# Side-chain swaps in a minibinder against a ferredoxin subunit

The target is a nitrite reductase/ring-hydroxylating ferredoxin subunit from Bacillaceae.

Target sequence: MAFCIGELSHIPAGKALITEINGTSIGIFFEDGEVYAVRNVCPHKLAPICEGAVCGTMLPSKPSQFEFGLEGKVLRCPWHGWEFSLETGEALFGISNRKVKTYPVEVKDGMIYVEMG

Starting binder sequence: QPPRYYHAILLQNEKGEALGKFKMISSKPSDFFFKKENVKIINNPDEFIKKIYEKYKEYMDEDQLEDFEEFKKIVFKNEDKILYQEFSEIIEQ

All structures and binding effects described here are computed predictions, not measurements.

## 1. Asp67 to Glu

Asp67 to Glu likely makes the binder looser than its parent, the starting design. In binder helix 2, Asp67 hydrogen-bonds to target His44 and Trp82. Glu keeps those bonds and also rests against Trp82, but neighbouring binder Glu66 loses its salt bridge to target Lys45. Fitting in the extra methylene may cost more than the added packing returns, and Asp67 stays.

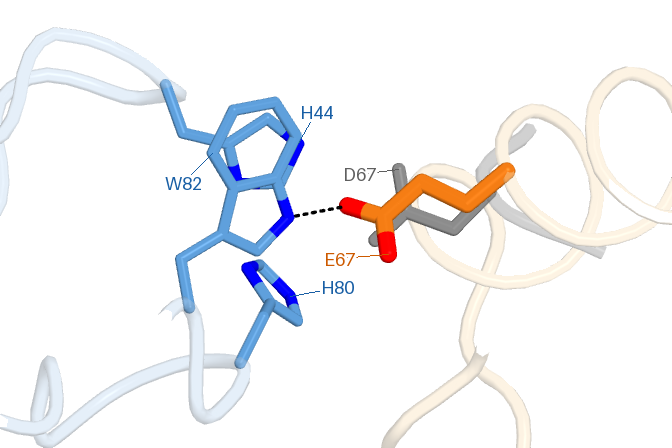
Asp67 to Glu, with the old side chain in gray, the new one in orange, and target His44, His80 and Trp82 in blue. These views use one predicted model apiece and draw its polar contacts as dashes; the text follows the consensus of the predictions, so the two can differ.

## 2. Leu10 to Ile

With Leu10 to Ile applied, binding is predicted to fall sharply. Leu10, on binder strand 1, sits against a nonpolar patch of target Met58, Leu59, Pro60 and Phe93. The candidate cannot be placed reliably on the target. Ile is similarly hydrophobic but branches closer to the backbone, which suggests that shape matters here. The swap is dropped.

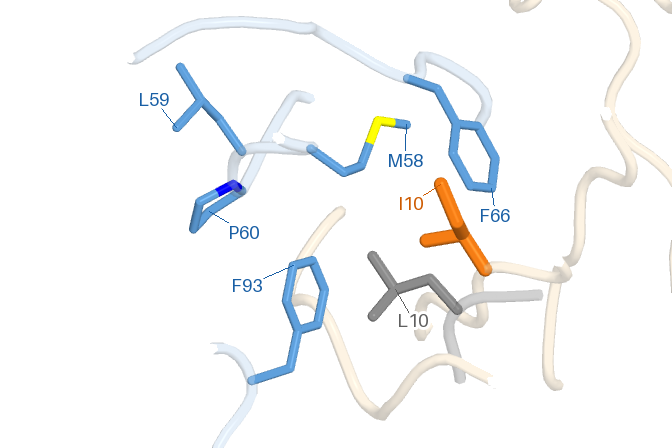
Leu10 to Ile beside target Met58, Leu59, Pro60, Phe66 and Phe93.

## 3. Gln12 to Phe and Phe87 to Leu

Introduced into the parent, Gln12 to Phe and Phe87 to Leu severely impair predicted binding. Gln12, on binder strand 1, lies against target Pro60 and hydrogen-bonds to the Ser61 backbone. Binder Phe87, on strand 3, contacts target Met58, Phe66 and Phe68.

No dependable complex emerges. A Phe side chain cannot supply the hydrogen bond, and Leu offers less surface than a ring, but the two effects cannot be separated. Neither swap is kept.

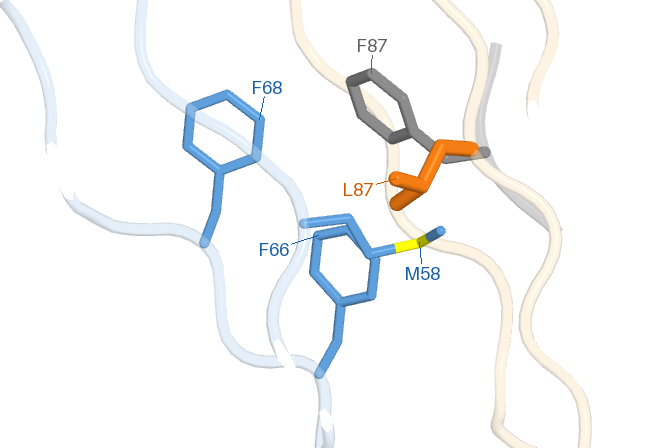
Phe87 to Leu, overlaid on the parent's pose, with target Met58, Phe66 and Phe68.

## 4. Asn38 to Tyr, Asp63 to Gln, Glu66 to Ala and Asp67 to Glu

Together, Asn38 to Tyr, Asp63 to Gln, Glu66 to Ala and Asp67 to Glu are expected to make a far looser binder. In the parent, loop residue Asn38 only grazes target Pro63 and Ser64. On binder helix 2, Asp63 and Glu66 form salt bridges with target Lys45, while Asp67 bonds to target His44 and Trp82.

The candidate's binding mode is unresolved, and it is set aside. Removing the charges that face Lys45 is a plausible cause, though the other swaps may contribute.

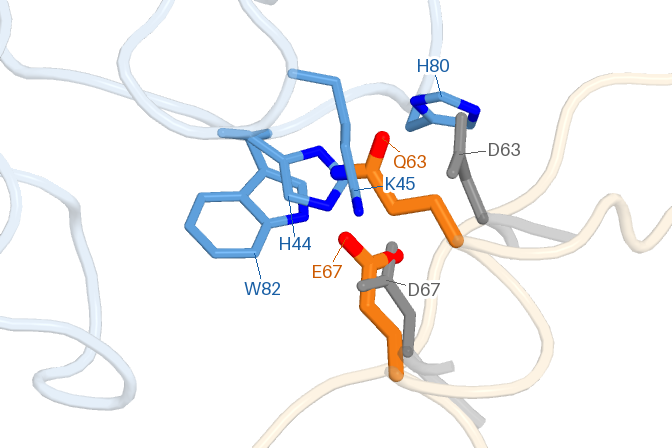
Asp67 to Glu and Asp63 to Gln, overlaid on the parent's pose, with target His44, Lys45, His80 and Trp82.

## 5. Gly16 to Leu

With Gly16 to Leu in place, modelled binding is greatly reduced. This binder loop residue hardly reaches target Pro60, and the candidate has no trustworthy placement, so contacts do not explain the loss. The loop may need backbone angles that glycine adopts more easily than leucine. Gly16 stays.

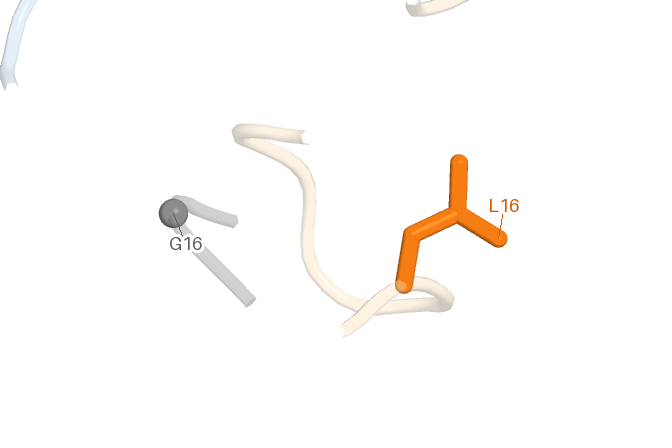
Gly16 to Leu, overlaid on the parent's pose, with no target residue near enough to draw.

## 6. Asn38 to Pro

Made in the parent, the Asn38 to Pro swap boosts predicted binding. Asn38 brushes target Pro63 and Ser64, whereas Pro makes no lasting contact. Elsewhere, binder Ile74 now meets target Ile95. Binder Gln85 shifts its hydrogen bond from the backbone of target Leu59 to that of Gln65 and settles against target Phe66.

The benefit is probably indirect, perhaps through a change in the loop's shape. This candidate becomes the parent.

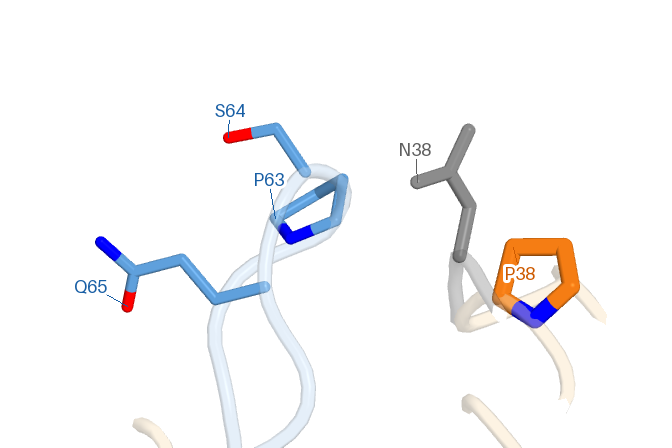
Asn38 to Pro near target Pro63, Ser64 and Gln65.

## 7. Ala18 to Ser and Asp63 to Glu

Ala18 to Ser with Asp63 to Glu is predicted to give a much looser binder than the parent. Binder loop residue Ala18 touches target Phe93, while binder Asp63 lies against target Lys45 and His80 and pairs with the lysine's charge.

The candidate finds no convincing position and is discarded. A hydroxyl may suit the aromatic ring poorly, or the longer acid may misplace its charge.

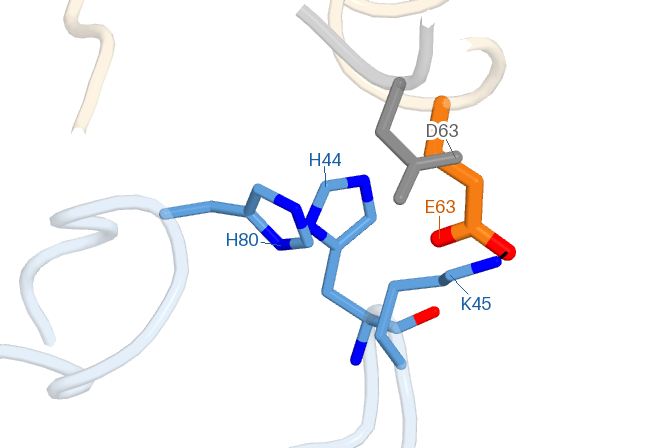
Asp63 to Glu beside target His44, Lys45 and His80.

## 8. Arg4 to Ile and Glu70 to Gln

With Arg4 to Ile and Glu70 to Gln applied, expected binding drops steeply. Binder loop residue Arg4 hydrogen-bonds to the backbone of target Pro78, and Glu70 in binder helix 2 leans on target Ile95. The new complex is too uncertain to read. Ile has no side-chain donor for that bond, although removing the charge at position 70 could also matter. The parent is unchanged.

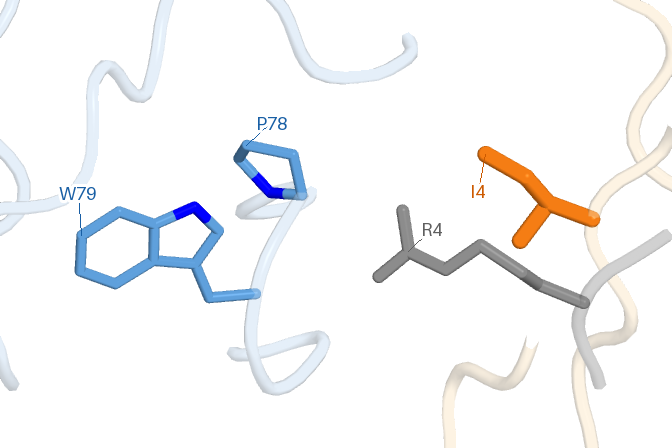
Arg4 to Ile near target Pro78 and Trp79.

## 9. Phe87 to Ser

Introduced alone, Phe87 to Ser strongly impairs computed binding. The binder's ring lies against target Met58, Phe66 and Phe68, and with Ser no reliable bound arrangement appears. In this parent, at least, a small polar side chain seems unable to replace that nonpolar packing. The candidate is dropped.

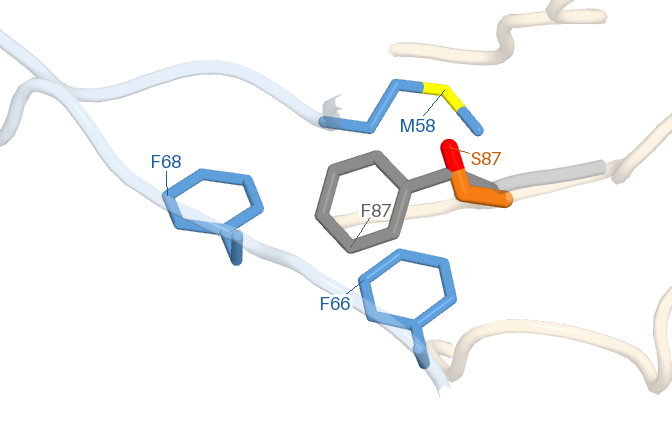
Phe87 to Ser, overlaid on the parent's pose, with target Met58, Phe66 and Phe68.

## 10. Lys23 to Gln, Pro38 to Gly, Glu86 to Lys and Phe87 to Ser

Lys23 to Gln, Pro38 to Gly, Glu86 to Lys and Phe87 to Ser together likely make a tighter binder. On binder strand 2, Lys23 contacts target Gly81 and Glu83 and bonds to the Leu92 backbone; Gln instead rests on Gly81 and Trp82. On strand 3, position 86 only skims target Met58 and Phe66 before and after, while Ser87 still contacts both but loses Phe68.

Unlike Pro38, Gly38 lightly touches target Ser64, Gln65 and Phe66. Adjacent binder Val39 gains packing against target Ser61 and Lys62 and a backbone-to-backbone hydrogen bond with Ser64. Binder Lys21 gives up its contacts with target Met58 and its backbone bond to Phe93.

Since Ser87 alone is strongly disfavored, its companions appear to compensate. A more flexible loop may let Val39 approach the target, but no single swap can be credited. All four pass into the new parent.

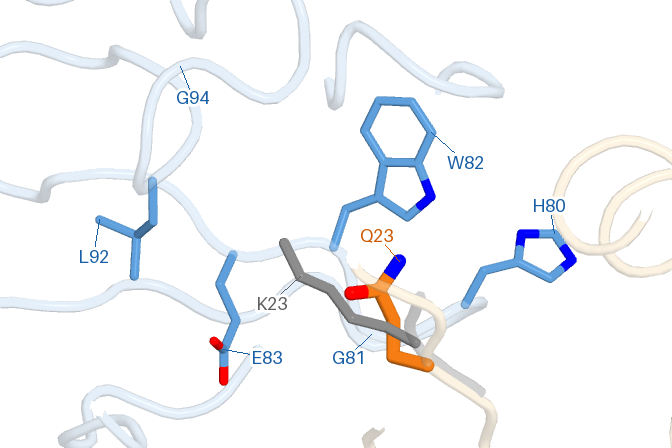
Lys23 to Gln with target His80, Gly81, Trp82, Glu83, Leu92 and Gly94.

## 11. Ala8 to Ser, Leu10 to Phe, Lys21 to Leu and Ile25 to Val

With Ala8 to Ser, Leu10 to Phe, Lys21 to Leu and Ile25 to Val applied, predicted binding is far weaker. In the parent's first two strands, Ala8 and Ile25 make only glancing contact, while Leu10 covers the target's nonpolar patch. Binder Lys21 hydrogen-bonds to target Thr57, forms a salt bridge with Glu83 and touches Ile95.

The candidate cannot be positioned with confidence and is not kept. Phe may crowd the patch, and Leu cannot reproduce the lysine's polar bonds, but neither effect is isolated.

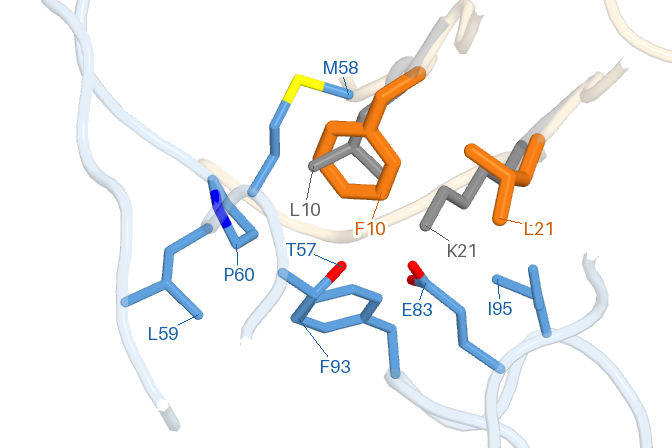
Leu10 to Phe and Lys21 to Leu with target Thr57, Met58, Leu59, Pro60, Glu83, Phe93 and Ile95.

## 12. Leu10 to Glu and Glu89 to Leu

Placed in the parent, Leu10 to Glu and Glu89 to Leu badly impair modelled binding. No credible complex results. The first swap would put a charge against target Met58, Leu59, Pro60 and Phe93, and the second removes a salt bridge from binder strand 3 to target Arg76. Either mismatch could account for the loss, and both swaps are dropped.

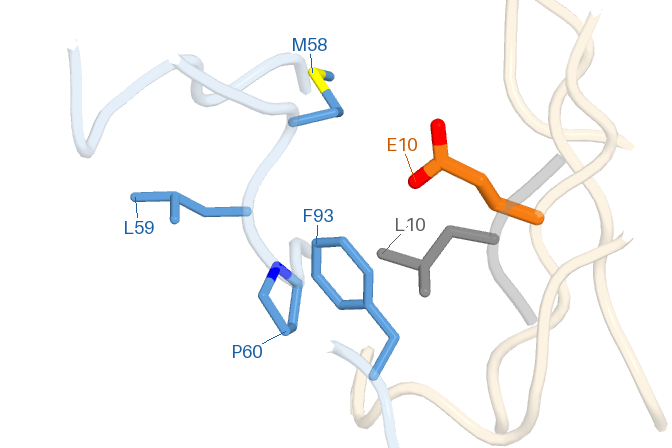
Leu10 to Glu beside target Met58, Leu59, Pro60 and Phe93.

## 13. Pro45 to Arg and Glu92 to Lys

Pro45 to Arg with Glu92 to Lys is expected to make the binder tighter. Neither binder position, 45 in helix 1 or 92 in a loop, holds a persistent target contact before or after. Binder Ile25 gains packing against target Gly81, while binder Leu10 loses touch with target Leu59.

These small shifts do not clearly explain the gain. Added positive charge or altered helix stability might contribute. Both swaps are carried forward.

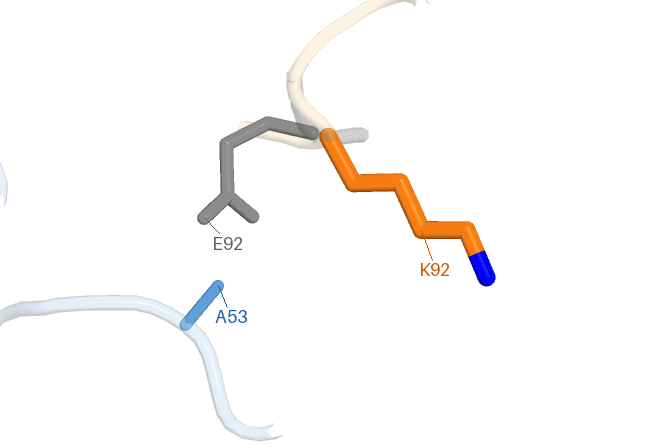
Glu92 to Lys with target Ala53.

## 14. Asp67 to Glu

With Asp67 to Glu applied to the current parent, binding is presumably reduced. Both side chains hydrogen-bond to target His44 and Trp82 and lie against the tryptophan. Binder Leu10 regains target Leu59, but binder Glu66 loses its salt bridge to target Lys45, as in candidate 1. The repeat suggests that the shorter acid better preserves the helix's fit, and Asp67 stays.

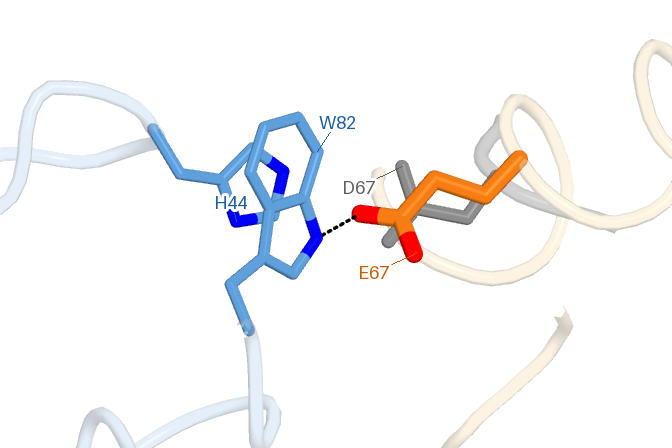
Asp67 to Glu beside target His44 and Trp82.

## 15. Gln64 to Thr

Introduced into the parent, Gln64 to Thr leaves predicted binding about the same. Either side chain on binder helix 2 only grazes target His80, so little seems to depend on it. Binder Leu10 recovers its contact with target Leu59 without clear benefit. The parent keeps Gln64.

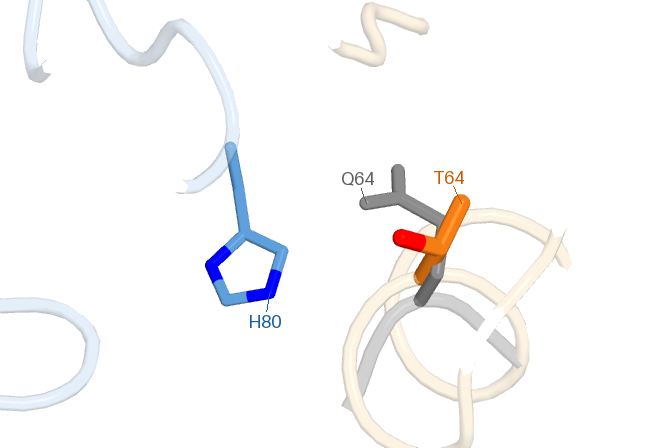
Gln64 to Thr near target His80.

## 16. Ala18 to Trp

Ala18 to Trp is predicted to make a far looser binder. Ala touches only target Phe93, whereas Trp also reaches Met58, Leu59 and Pro60. However, binder Leu10 loses target Pro60, and binder Lys21 gains target Phe93 while losing its Thr57 hydrogen bond and Ile95 contact. The bulky indole appears to compete for a surface that is already occupied. Ala18 is retained.

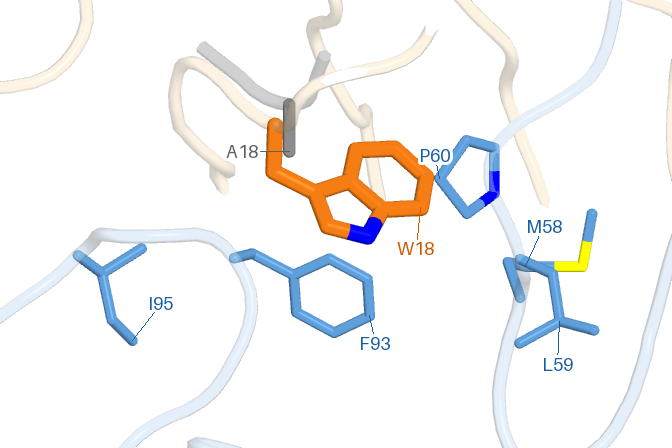
Ala18 to Trp with target Met58, Leu59, Pro60, Phe93 and Ile95.

## The final design and what the target favors

Candidate 13 is the best design overall, with a confidently modelled interface and far better predicted binding than the start. Its net swaps are Lys23 to Gln, Asn38 to Gly, Pro45 to Arg, Glu86 to Lys, Phe87 to Ser and Glu92 to Lys.

Final binder sequence: QPPRYYHAILLQNEKGEALGKFQMISSKPSDFFFKKEGVKIINNRDEFIKKIYEKYKEYMDEDQLEDFEEFKKIVFKNEDKILYQKSSEIIKQ

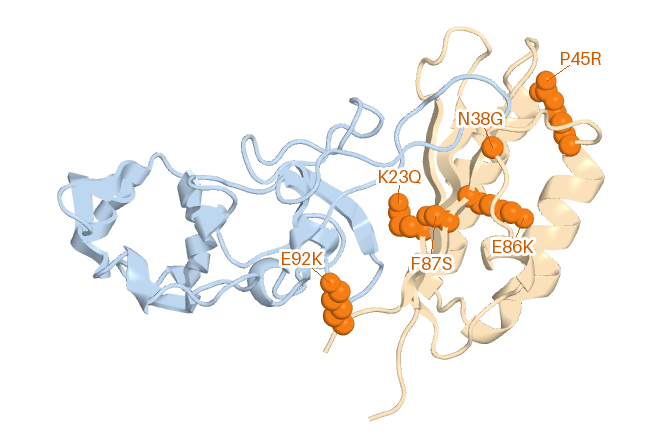
The final complex, with the target in pale blue, the binder in pale orange and side chains that differ from the start as orange spheres.

At the target's nonpolar patch of Met58, Pro60 and Phe93, the predictions favor Leu at binder position 10, with small Ala18 and Gly16 nearby. Along the adjoining target stretch from Leu59 to Gln65, they favor hydrogen bonds to the backbone, supplied by binder Gln12, Gln85 and the main chain of Val39. Binder Gln23 and Ile25 cover the surface around target Gly81.

Complementary charges complete the modelled interface: binder Lys21 faces target Glu83, binder Glu89 faces target Arg76, and binder Asp63 and Glu66 face target Lys45. The short acid Asp67 is preferred against target His44 and Trp82. Binder Arg4, Tyr6 and Asp61 add hydrogen bonds to target Pro78, Glu83 and His80, respectively. Most of these polar residues are not tested singly, so their individual weight is uncertain.

The predictions argue against reshaping Leu10, adding bulk at binder positions 16 or 18, lengthening Asp67, and combinations that remove salt bridges. Ser87 is favored only alongside Gln23, Gly38 and Lys86, so removing the ring at that position appears to need compensation elsewhere.